# Designing a minibinder against a thioredoxin-like protein

The target is a thioredoxin-like protein from Mucoromycotina.

Target sequence: MSIFSWFSTSPSSPSDADDVTKKDTCYHIEGFLSCSYFHTATEAADRLSVKYPNVKVDVSAYTKQQWPERSSELRKEFNTQHRTSPFIYEGCSAGQQNVVGGYSEFAKLIKATYKVNVPRD

Starting binder: MEFAPDSFRAAMRDPAAFQRRHEEIMRRAGLSRREIDGFFRIFRRMVRAIVRSGGDAERSGRRLHLRQ

Predicted structure:
């Protein structure tokens, strides 16, 4: 129905009881393939998107050798000090994205925003 | 490499062939066995999530990128 609500500039989090058919939430999870927290984050995101179909998940996987350079690019792009894998950010449109952080921050965010359990590993 | 709705649909049709083809590409690109296994763990989990959500890869909006 409300496809153009995709680019809504609403300042509110999706947890404000907005009509779920009006609003997509996009999570971007970047990290390296041998990192256990990266895998745990992708699992949490997949579980969330099954329960809430308006949650979209974008995963970028790197080798361990490539991760330092990518991590540096992300720190510059978002002006943040987050150095570790995963690096998670939210927002469906470039230029309108905000850093979430690592798995710990992501887990806290989605537990507070949705009624979900998260993987501990 | 990017895995978007067409890739997920192809994998849902013939998972073994899809994985065999892409493992060879990853091996040539220098990924270790552990890294290839980790990638396909993520990929299979995403396929499972699409199936649990009704099987429409396009509407799922899921994307998976493997970068060098």
């Amino acid at each position: 129905m409300s496809i153009f609500s995709w680019f809504s500039t609403s300042p509110s989090s999706p947890s404000d009881a907005d009509d779920v058919t009006k609003k997509d939430t996009c999570y971007h999870i970047e990290g390296f393939l041998s990192c256990s927290y990266f895998h745990t984050a992708t699992e949490a995101a997949d579980r969330l998107s099954v329960k809430y179909p308006n949650v979209k998940v974008d995963v970028s996987a790197y080798t361990k050798q490539q991760w330092p350079e990518r991590s540096s690019e992300l720190r510059k792009e978002f002006n943040t000090q987050h150095r570790t894998s995963p690096f998670i950010y939210e927002g469906c449109s470039a230029g309108q994205q905000n850093v979430v952080g690592g798995y710990s921050e992501f887990a806290k965010l989605i537990k507070a925003t949705y009624k979900v359990n998260v993987p501990r590993d | 490499m990017e895995f978007a709705p067409d890739s997920f649909r192809a994998a849902m049709r013939d998972p073994a062939a899809f994985q065999r083809r892409h493992e060879e590409i990853m091996r040539r690109a220098g990924l270790s066995r552990r890294e290839i296994d980790g990638f396909f763990r993520i990929f299979r989990r995403m396929v499972r999530a699409i199936v649990r959500s009704g099987g429409d890869a396009e509407r799922s909006g899921r994307r998976l990128h493997l970068r060098q």

Every structure and binding outcome here is a prediction from a modelled interface, not a measurement.

## Candidate 1

With the starting binder as the parent, what do F39L, R41H and R62Y do?

Result: Predicted binding is much weaker. Binder R62 had a salt bridge to target D46 and a hydrogen bond to target S49, whereas tyrosine only rests against target D46 and V59. The other changed positions keep their contacts, but the binder shifts. The lost polar bonds may matter, though no change is isolated.

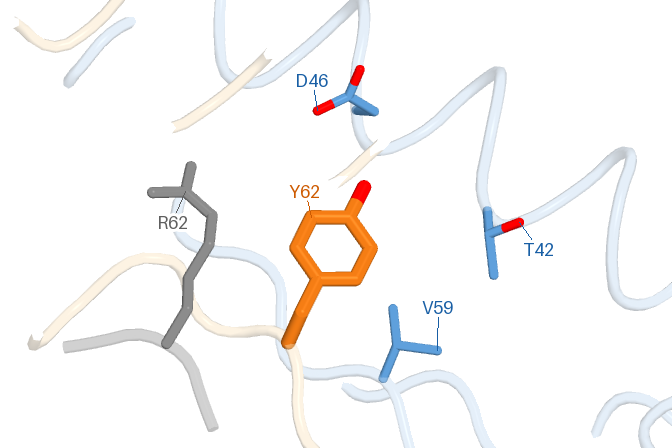
R62Y, with the parent overlaid on the new pose: old side chain gray, new orange, and target T42, D46 and V59 blue. Dashes in these pictures mark polar contacts in a single prediction; only those that persist from model to model count as bonds in the text.

## Candidate 2

How does the parent respond to E35D, R59Y and R62E?

Result: The set is expected to hurt greatly. Binder E62 puts a negative charge beside target D46, probably turning attraction into repulsion. The binder also moves, its shorter D35 loses target T63, and its position 59 loses a backbone hydrogen bond to target K56.

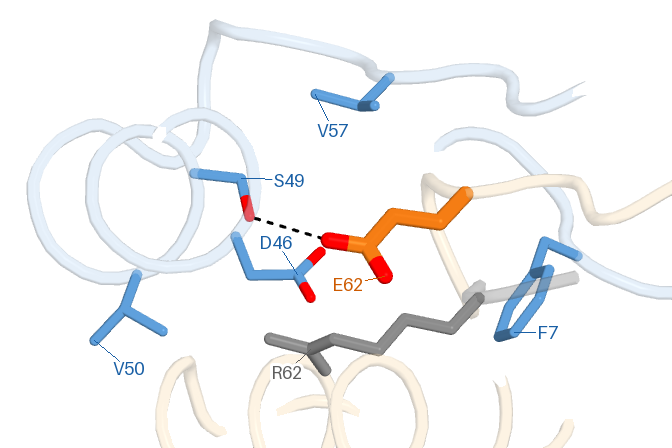
R62E beside target F7, D46 and S49.

## Candidate 3

What follows from R59K and R62I?

Result: The pair is predicted to diminish binding. Binder I62 trades polar bonds for contact with target V57 and V59, while binder K59 only grazes target K56. The pose moves, and binder F39, M46 and A49 lose their contacts, so the cost may lie partly in that helix.

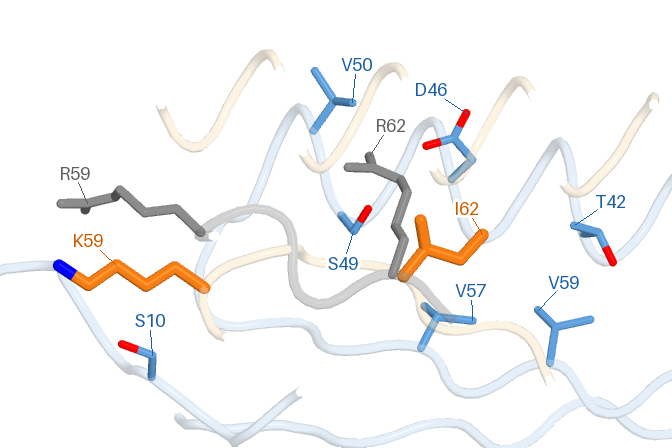
R62I and R59K with target D46, S49, V57 and V59.

## Candidate 4

What happens with M46A, G61R and R67P?

Result: Predicted binding is stronger, and this becomes the parent. In the binder's strand, G61 hardly met the target. Its replacement lies against target W6 and D58 and pairs backbone to backbone with target V57 and V59, as binder R63 did before, suggesting that the strand has slid by two residues.

Binder A46 gives up contact with target V59. Binder P67, which has no backbone NH, exchanges target A61 and Y62 for T63. Any of the three changes could contribute.

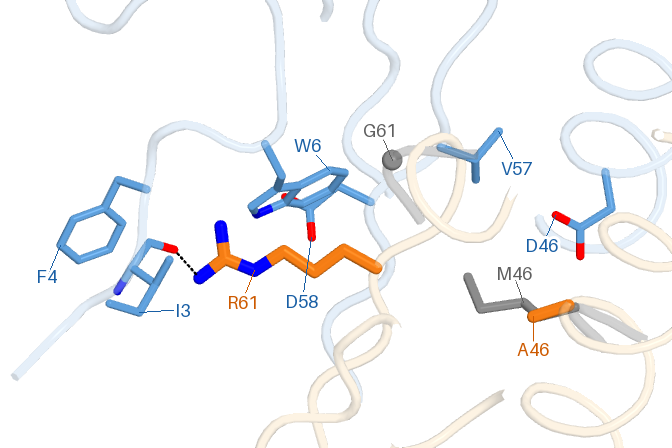
G61R and M46A near target W6, D46, V57 and D58, with the earlier binder overlaid on the new pose.

## Candidate 5

What if R61G alone restores the glycine?

Result: The reversal is expected to hurt. Backbone pairing with target V57 and V59 survives, but packing against target W6 and D58 disappears, as does the salt bridge from binder R63 to target D58. Arginine itself therefore seems useful, perhaps through its contacts or by making the strand less flexible.

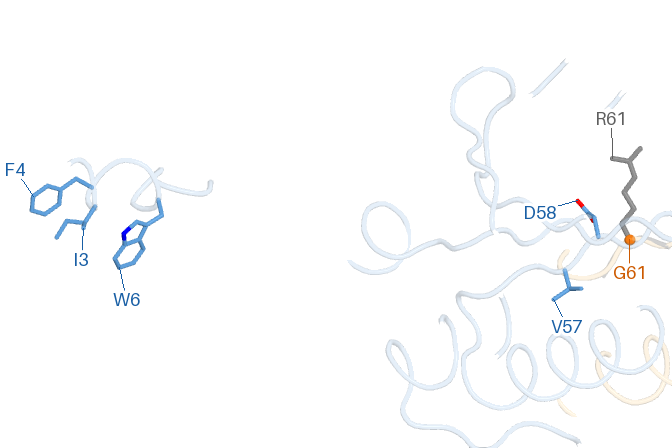
R61G with target W6, V57 and D58.

## Candidate 6

How do E2N, E35S and R52N affect the parent?

Result: They weaken predicted binding. Binder E35 lay against target L33 and T63, while the short serine scarcely reaches the leucine. This is the likeliest cause, since binder N52 still meets target V50 and position 2 has no lasting contact either way.

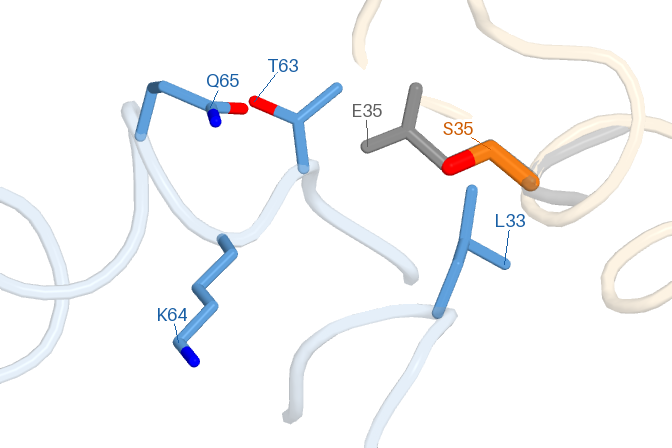
E35S near target L33, T63 and K64.

## Candidate 7

What is the effect of L31F with R61L?

Result: Predicted binding falls sharply. Binder F31 adds contact with target L33, but the pose changes and binder L61 loses both packing and backbone pairing. Binder R59 also unpairs from target V57. The extra loop contact apparently cannot offset a loosened strand.

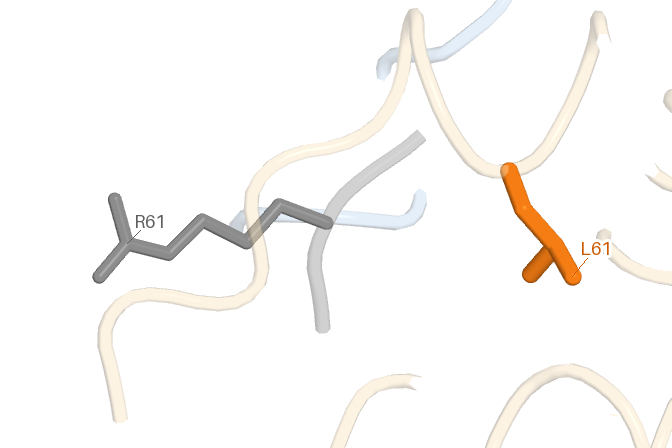
R61L, with the parent overlaid on the new pose and no target residue near enough to draw.

## Candidate 8

How do E35L, R61A and R63K fare together?

Result: They are expected to hurt badly. The binder cannot be placed reliably, so its new contacts are unknown. The replaced side chains had touched target L33, T63, W6 and D58, and disturbing helix and strand together may be too much.

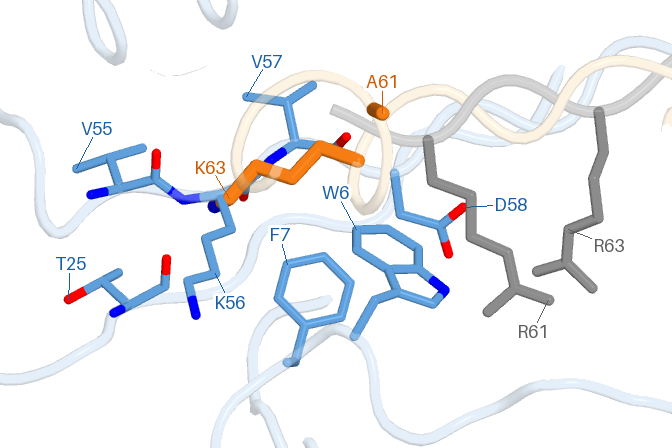
R63K and R61A laid onto the parent's pose, near target W6, V57 and D58.

## Candidate 9

What do R34E and G38A do in the binder's third helix?

Result: They are predicted to boost binding, and both pass into the new parent. Binder A38 settles against target L33, which glycine only brushed, and alanine generally favors helices. Binder E34 gives up arginine's contacts with target S34, and binder R45 loses a salt bridge to target E43. The added methyl group is a plausible source of the gain, but it is not tested alone.

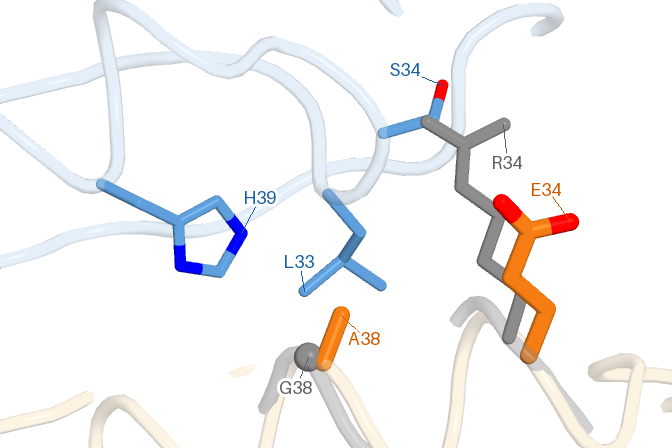
G38A and R34E with target L33, S34 and H39.

## Candidate 10

What comes of E58Y and R63E?

Result: Predicted binding is weaker. Binder E63 retains backbone pairing with target V59 and A61, and position 58 makes no lasting contact. Binder R59 loses its hydrogen bond to the backbone of target S49, but the contacts do not reveal which change is responsible.

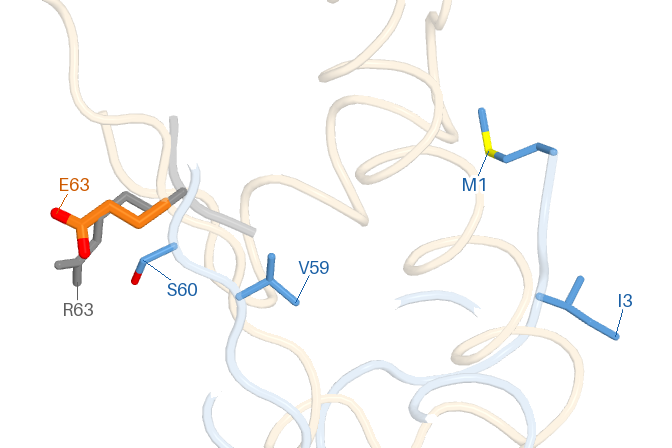
R63E beside target V59 and S60.

## Candidate 11

How does A49I alone affect the parent?

Result: It is predicted to diminish binding greatly. Binder A49 touched only target D46, while isoleucine also reaches target A45, S49 and V57. The binder shifts, and its R59 loses target S49 and P53, and its F39 loses target A61. The branched side chain probably wedges the helix out of a close fit.

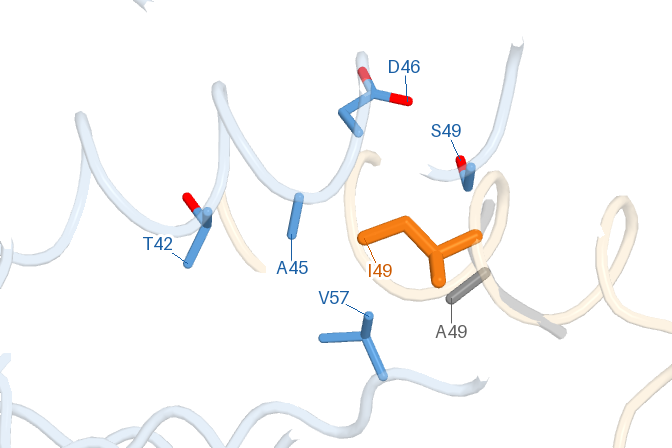
A49I among target A45, D46, S49 and V57, with the parent overlaid on the new pose.

## Candidate 12

What about I42R, E58I and P67S?

Result: Predicted binding is far weaker, and no dependable pose emerges. Binder I42 had rested on target F38 and H39, and binder P67 on target T63. A long, charged arginine may suit that aromatic patch poorly, though the other changes could share the blame.

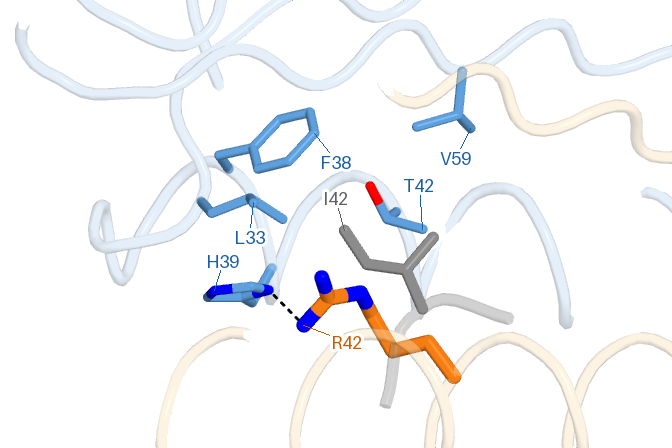
I42R with target F38, H39 and T42.

## Candidate 13

What do E2W and R45H do?

Result: The pair is expected to hurt. Binder W2 gains contact with target I3, but binder H45 keeps only target E43 and loses D46. Shorter and mostly neutral, histidine may match these acids less well than arginine. Binder R59 also loses target P53 and K56.

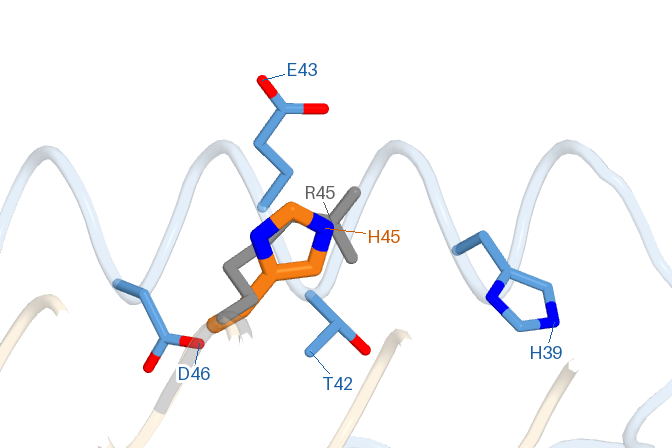
R45H near target H39, E43 and D46.

## Candidate 14

How does the parent take A38K and E58M?

Result: Predicted binding drops. Binder K38 keeps target L33 and adds H39, while binder M58 grazes target W6. These contacts do not explain the decline, which could come from either change.

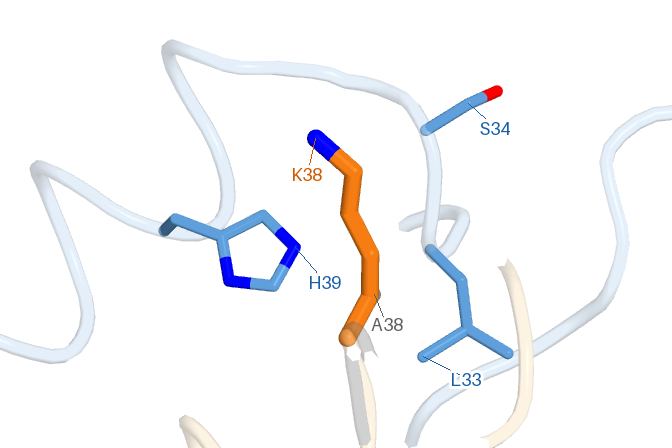
A38K with target L33, S34 and H39.

## Candidate 15

What does R62I do on its own?

Result: It is expected to help, and the candidate becomes the parent. Binder R62 had a salt bridge to target D46 and a hydrogen bond to the backbone of target V57, whereas isoleucine merely brushes target V59. Contacts do not account for the gain, though isoleucine's preference for strands might.

The same change appeared in candidate 3, alongside R59K and before the strand pairing moved. Its effect may depend on that context.

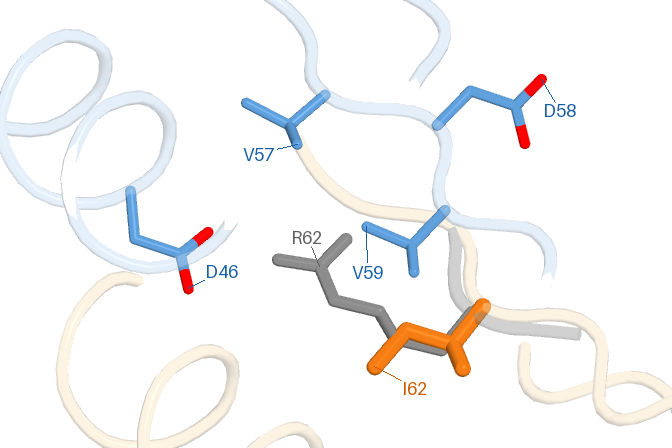
R62I beside target D46, V57 and V59.

## Candidate 16

What follows from I42L and I62F?

Result: Together they diminish predicted binding. Binder L42 adds target T42 to its neighbors F38 and H39, and binder F62 meets target V59 more fully. Both changes remove a β-branched side chain, so shape may matter more than added contact.

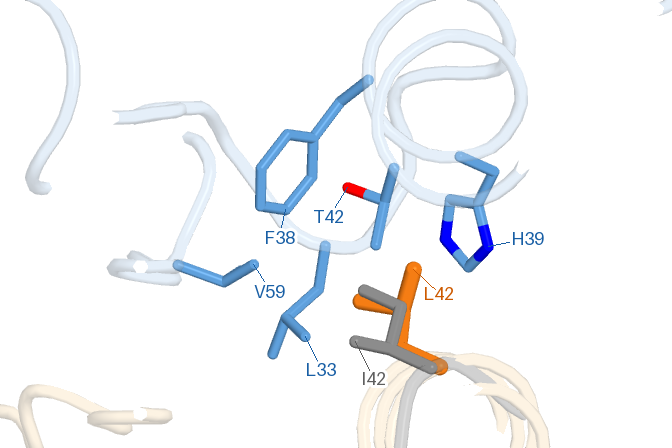
I42L with target F38, H39 and T42.

## Candidate 17

What does E58Y do alone?

Result: It is expected to hurt. Neither residue at this binder loop position holds a contact with the target, so the cause is unclear. E58Y could thus also explain candidate 10, leaving the effect of R63E unsettled.

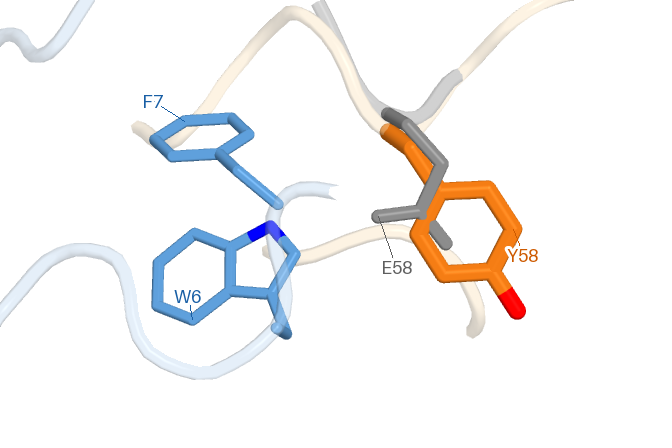
E58Y with target W6 and F7.

## What the target wants

Candidate 15 is the best design, with a confidently modelled interface and much stronger predicted binding than the start. It carries R34E, G38A, M46A, G61R, R62I and R67P.

Final binder: MEFAPDSFRAAMRDPAAFQRRHEEIMRRAGLSREEIDAFFRIFRRAVRAIVRSGGDAERSRIRLHLPQ

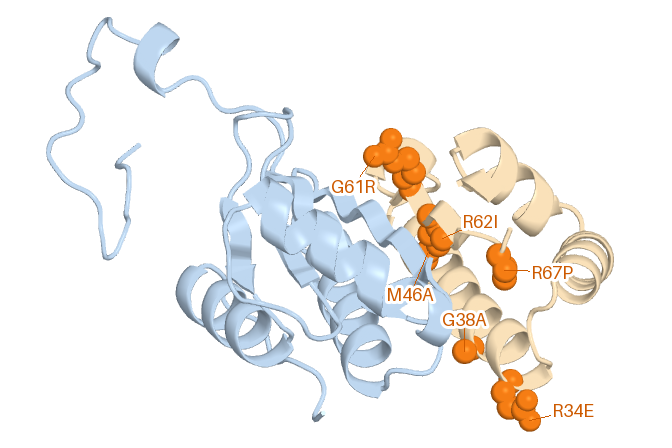
The final complex, with the target pale blue, the binder pale orange and side chains that differ from the start as orange spheres.

The predictions favor a binder whose residues 59, 61, 63 and 65 pair their backbones with target V57, V59 and A61. Arginine is preferred at binder position 61, where it ends up in a salt bridge with target D58. In this arrangement, isoleucine suits binder position 62 better than arginine.

Along the binder's helix, the favored design keeps a small A49 against target D46. With less certainty, because changes came in groups, the predictions also favor binder E35 and A38 against target L33, binder I42 on target F38 and H39, and binder R45 beside target E43.

They argue against glycine at binder position 61, a bulky isoleucine at 49 and tyrosine at 58, and against gaining contacts at the expense of the strand pairing or the helix's fit.